# A helical minibinder against DNA-entry nuclease

An arginine on a helix of DNA-entry nuclease, from Pseudomonadota, met a pair of acidic side chains from the starting design, an 84-residue minibinder. All structures and binding changes described here were computed by prediction, and none was measured.

Target: MLSNPAPEPPPVEIEISRSRFPESATHIEEAQQAGKPSVLTIDRANAPANRRAALRGTPTQPGLDRDEYPGAMFNEGGKGASVKAINPSDNRGSGACMSSQCGGLPDGSKVHVKVTD

Starting binder: DLEAMRRFLDRSIAAVEETPDMDARARRSALRTLRRLRERLRAGRLTPRQRKFLEEKAEEGDPINFMELATPEWQAIRNEAMAQ

This is the structural model for those sequences.
């Protein structure tokens, strides 16, 4: 063989601020402590199916958003993801920040999700 | 149903407008798309793809999830809405 497969690049660090998004950050930490992975694989193509599977059996609550960890845009999300109803602005703000940090990364990219500050 | 789809769009537009952490270019793109879909719903001119999407989101009961705004499904919705 004239070449070997290139080694996988290290995961891109995705940071979620505890001071800015306390409920999202707490949920991430709780889910990771319960065994959900901290290194995730981007899988945008499957996100609608993942969200549907993750939220099955957890009805909406008035005034709250259903937060998923791992999120639906990740292969490790979907059925069995941790779901917690949290403050809408916290959930949406953290989701916007996570989405922005994943911008430009193709499907299959590895990310490491961590809570900071 | 039509009222549930309208509610999803109204709530999603409000959510985008109320989230300061969203990138400005992404916010503008999302708002244009959501507002165009609302126009099409009001006019009874949704395409089959747009109707299917809105029916599914209305059944979920949440406003648009911001992590879904970069998915191939959303990109198809956006491209179709902007071509109309």

That arginine, target R51, formed salt bridges with binder E60 and D62, and D62 also paired with target R66. Binder F66 lay against target R92 and A96, while binder D21 paired with target R20. Each round began from the template, the best design up to that point.

## Helix 5 and the loop before helix 4

With P72->V, the predicted interaction with the target suffered badly. The proline, in binder helix 5, had rested on target R44 and A45, whereas valine found no steady contact. The pose shifted, and binder D21 lost target R20 and F21. Proline's rigid ring may have helped seat the helix.

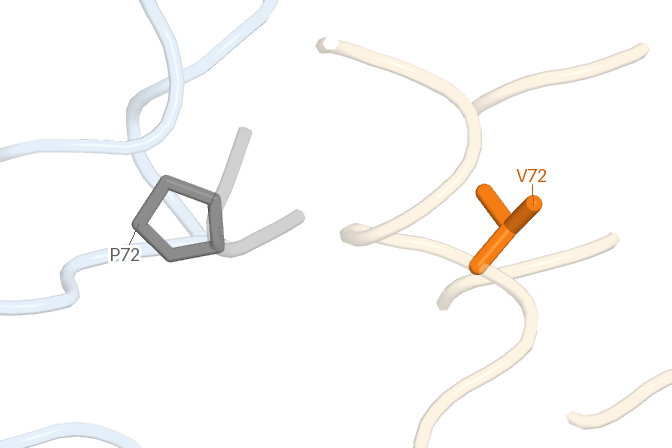
P72->V, with the old binder laid onto the new pose, the old side chain gray and the new orange; target residues, blue in close-ups, are too distant to appear. In every panel, a dashed line is a polar contact in that particular model; the description keeps to bonds found in a majority of the models.

The T19->E + N65->R + M67->L + E73->Y variant fell far below the template in prediction. Binder loop residue 19 left target R92 for G93 and A96, while the leucine and tyrosine kept their predecessors' contacts. Binder R65 gained salt bridges to target D67 and E68 but put positive charge beside target R51, a plausible cost that was not isolated.

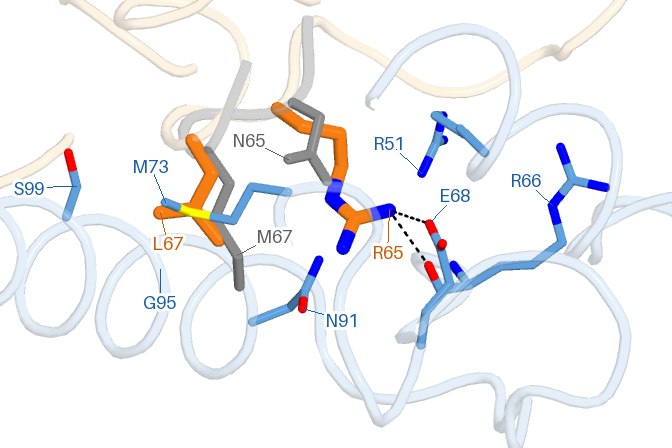
M67->L and N65->R, with target R51, R66, E68, M73 and S99.

For P63->D, the computed binding was much weaker. The loop proline had only grazed target R92, and aspartate formed a salt bridge to it, while binder E73 lost target P48. The proline may have held a loop shape worth more than the new charge pair.

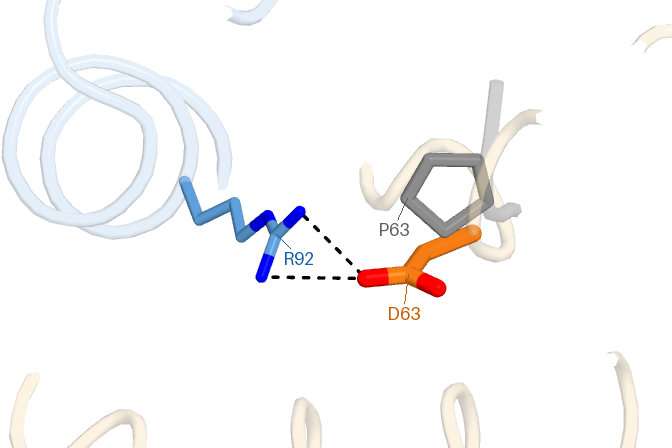
P63->D beside target R92.

N65->R + M67->Q + P72->Y + E73->N came out as probably far looser than the template. Binder R65 again approached target R51, and the glutamine exchanged target M73 and M98 for G95. Tyrosine kept target R44 and A45 and added D107, and asparagine stayed on target P48. Charge repulsion and the missing proline were both possible causes.

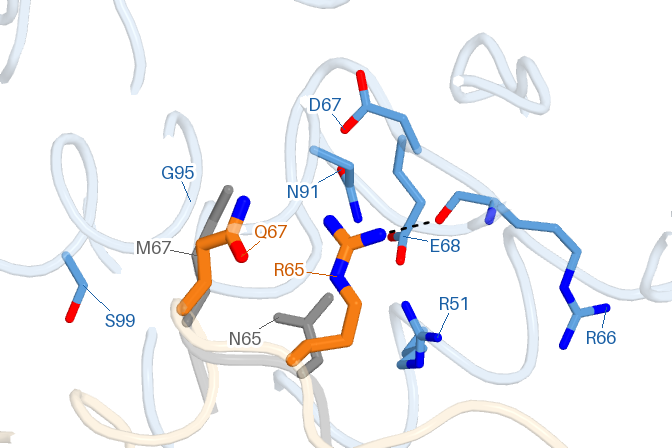
M67->Q and N65->R, with target R51, R66, D67 and G95.

The T71->W variant was dropped, being predicted to bind worse. The loop threonine had touched target R44, and tryptophan spread further over A47, P48, R51, A72 and M73. Binder N65, P72 and E73 each lost contact, which suggested that the bulky ring displaced its neighbours.

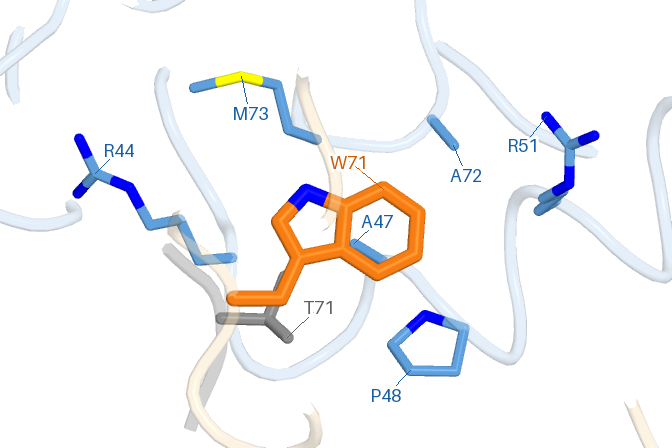
T71->W against target R44, A47, P48, R51, A72 and M73.

## Around target R51 and R44

N65->D left the modelled interaction essentially unaffected. The binder's asparagine had leaned on target R51, and aspartate turned this into a salt bridge. It also lay near target E68, so attraction and repulsion may have cancelled.

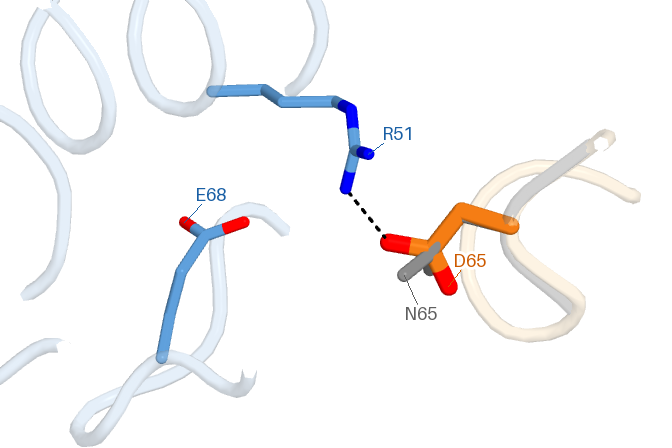
N65->D with target R51 and E68.

E60->R + G61->A + F66->L + M67->L greatly underperformed the template in prediction. No reliable pose emerged, so the new contacts could not be read. The set reversed the charge facing target R51, added a methyl to a loop glycine near target T60, and changed two hydrophobic residues of helix 4. The charge reversal was a likely contributor.

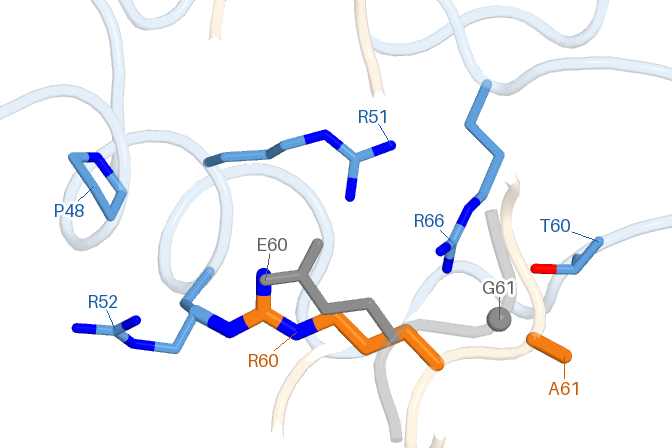
E60->R and G61->A, with target R51, R52, T60 and R66.

The calculation for T19->V + E60->M + A70->E + P72->G gave much weaker binding. Valine stayed on target R92, and binder E70 gained a salt bridge to target R44 and a hydrogen bond to S99. Methionine, in helix 3, kept the backbone hydrogen bond to target R66 but traded the R51 salt bridge for packing on R52 and L55. Glycine made no lasting contact. These losses probably outweighed the gains.

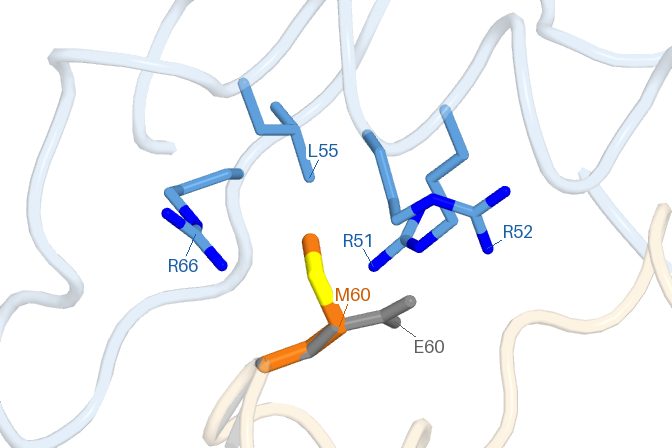
E60->M among target R51, R52, L55 and R66.

A70->T was predicted to be indistinguishable from the template. The alanine in binder helix 4 had scarcely reached target R44, and threonine hydrogen-bonded to it. Such a bond may gain little over the bonds to water it replaces.

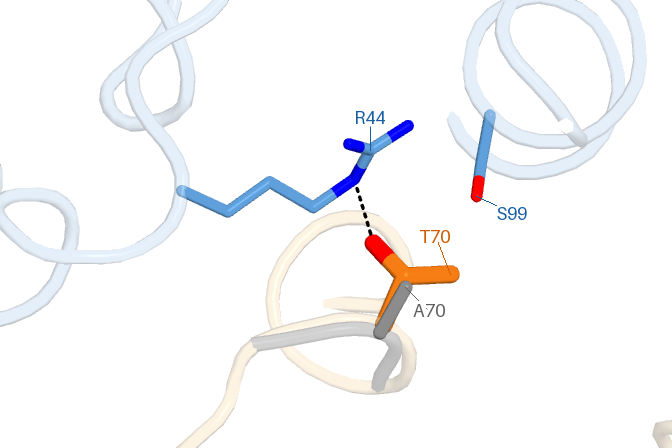
A70->T near target R44 and S99.

The E73->N variant brought neither gain nor loss in the model. Both residues lay against target P48 from binder helix 5, so this contact apparently needed no charge.

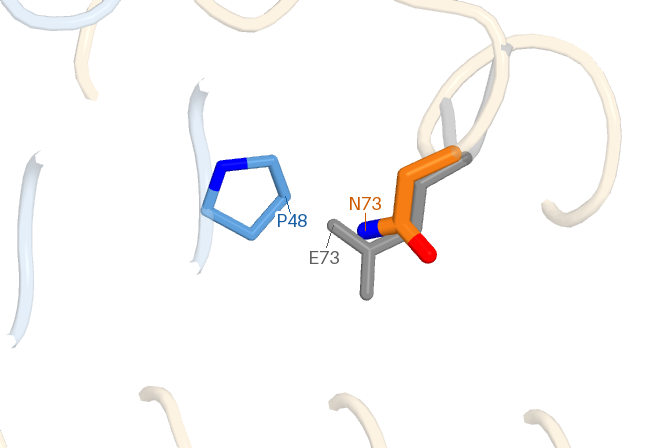
E73->N beside target P48.

With E60->A + D62->E + A70->W + E73->R, the predicted interaction deteriorated sharply, and the binder could not be placed with confidence. The set removed a carboxylate from target R51, lengthened the other, and put bulk and positive charge where the binder had faced target R44 and P48. Their separate effects were unresolved.

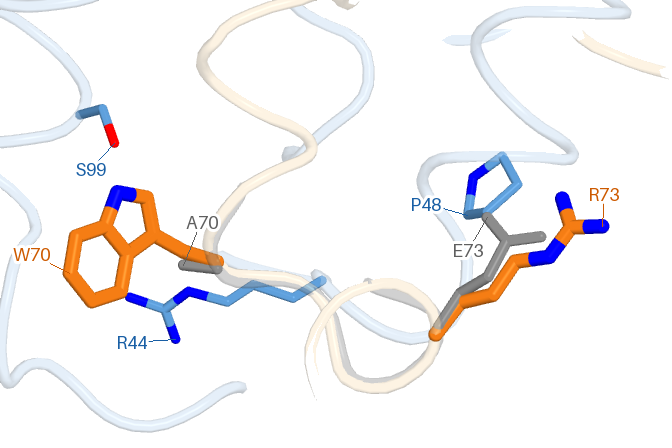
A70->W and E73->R, laid onto the earlier design's pose, with target R44, P48 and S99.

## Helix 4 and the loop after helix 1

F66->M outperformed the template in prediction and was carried forward. Methionine occupied the same patch as the ring, on target R92 and A96, and its flexible chain may have fitted more easily. Binder P20 gained target S89 and G93, and binder M22 reached A96. Meanwhile binder D21 let go of target G93 and C97, and binder T71 of target R44.

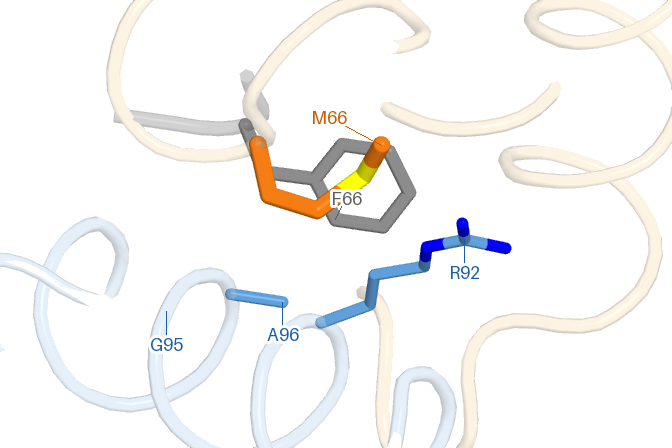
F66->M with target R92, G95 and A96.

Computed binding for M67->E was about the same, so the template stayed. Glutamate kept the methionine's packing on target M73 and G95, losing M98. Its methylene groups seemed to supply enough nonpolar surface.

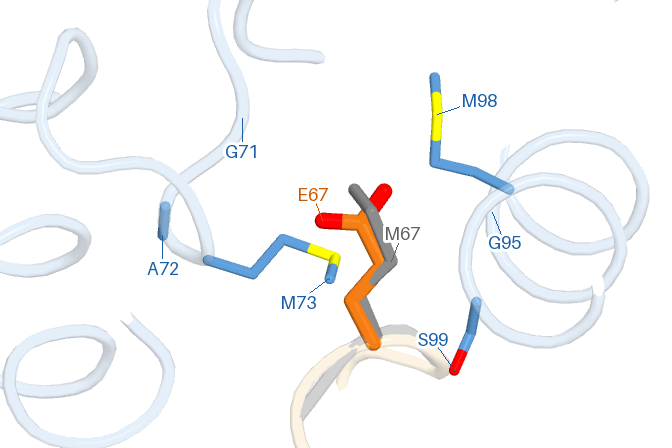
M67->E with target M73, G95, M98 and S99.

D21->E registered as probably tighter and became the template. Aspartate had paired with target R20, whereas the longer glutamate packed on target F21, G93 and C97 without that salt bridge. Binder M66 gained target G95, though the recent contacts of binder P20 and M22 lapsed. Extra reach was the likely advantage.

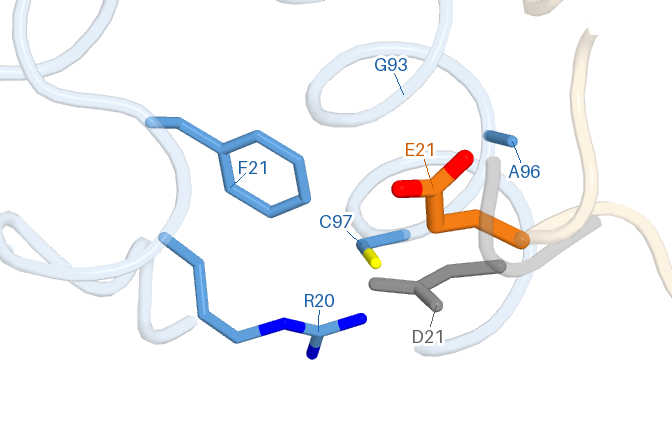
D21->E with target R20, F21, G93 and C97.

## The acidic contacts and neighbouring loops

The E21->R + E60->D + N65->D + A70->L variant was set aside, with far worse predicted binding. Binder R21 left the target F21 patch and sat against the like-charged R20. The shortened binder D60 hardly reached target R51 or R66, binder D65 only brushed R51, and binder E56 lost its salt bridge to target R52. Leucine's new packing on target M73 and S99 apparently could not compensate.

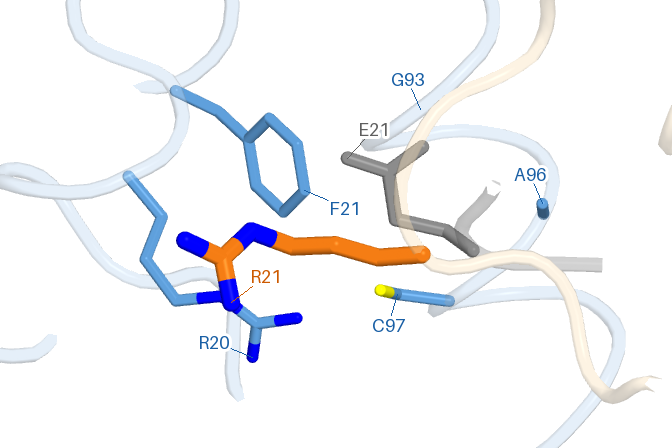
E21->R with target R20, F21, G93 and C97.

Under E60->K + D62->P + A70->E + E73->D, the modelled interaction suffered heavily, leaving no trustworthy pose. Both carboxylates that had paired with target R51 were gone, one replaced by a positive charge. That seemed a likelier cause than the changes facing target R44 and P48.

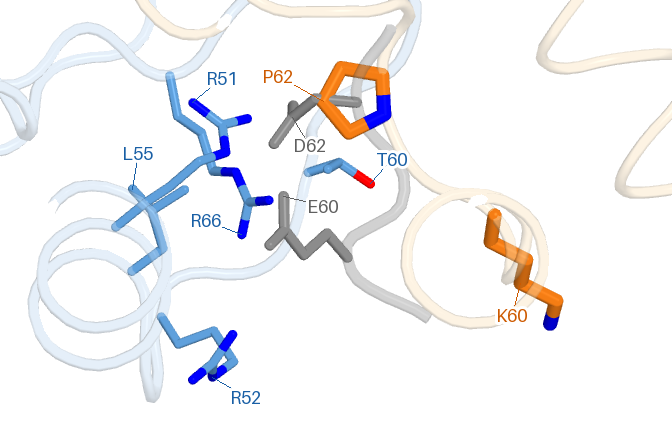
D62->P and E60->K, with target R51, R52, T60 and R66.

M22->L + D62->E + N65->P + M67->E beat the template in prediction and was adopted. Leucine settled on target A96, which methionine had only skimmed. Binder E62 kept the salt bridges to target R51 and R66, adding packing on T60 and R66 and a hydrogen bond to the R66 backbone, despite lying near target D65. Proline packed on target R51 and may have stiffened the loop. Binder E67 lay on target M73 and G95, and binder E21 paired with target R20. No substitution could be credited individually, though M67->E alone had been neutral.

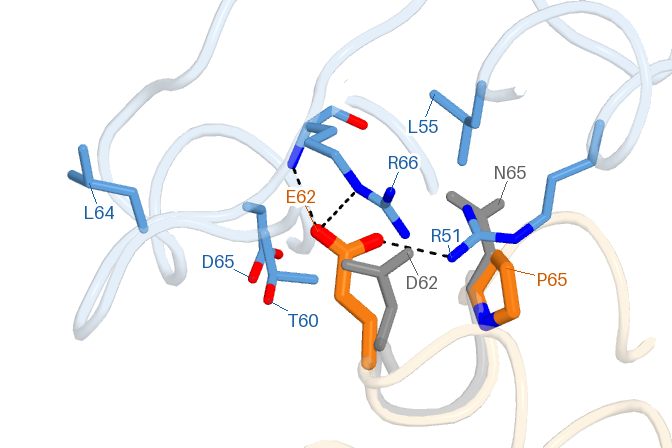
D62->E and N65->P, with target R51, T60, D65 and R66.

## What the target wants

The best design carried D21->E + M22->L + D62->E + N65->P + F66->M + M67->E. It had a confidently modelled interface and was predicted to bind far better than the start.

Final binder: DLEAMRRFLDRSIAAVEETPELDARARRSALRTLRRLRERLRAGRLTPRQRKFLEEKAEEGEPIPMEELATPEWQAIRNEAMAQ

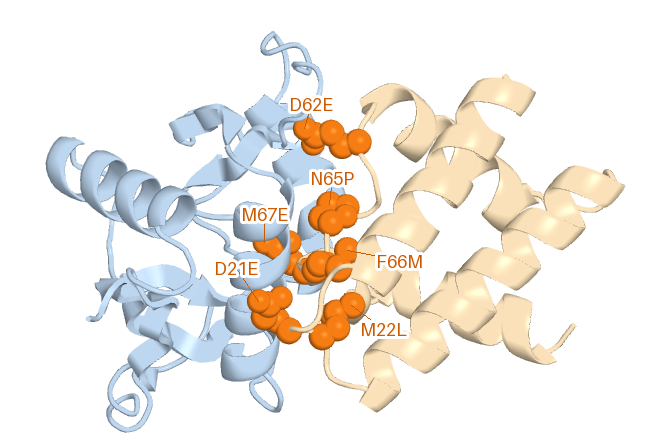
The final complex, target pale blue and binder pale orange, with side chains that differ from the start as orange spheres.

The predictions favored acidic side chains facing the target's arginines, with glutamate at binder 60 and 62 for target R51 and R66. Every variant lacking binder E60 fared far worse, although each carried other substitutions. The gains shown singly were methionine at binder 66, on target R92 and A96, and glutamate at binder 21, reaching target F21, G93 and C97. Leucine at binder 22 and proline at 65 belonged to a successful combination.

The models also favored keeping the prolines at binder 63 and 72, while binder 67, 70 and 73 tolerated the polar replacements tried singly. They argued against tryptophan at binder 71 and, from combined substitutions only, against positive charge at binder 21, 60 or 65, beside target R20 and R51. An extra salt bridge or hydrogen bond did not by itself ensure better predicted binding.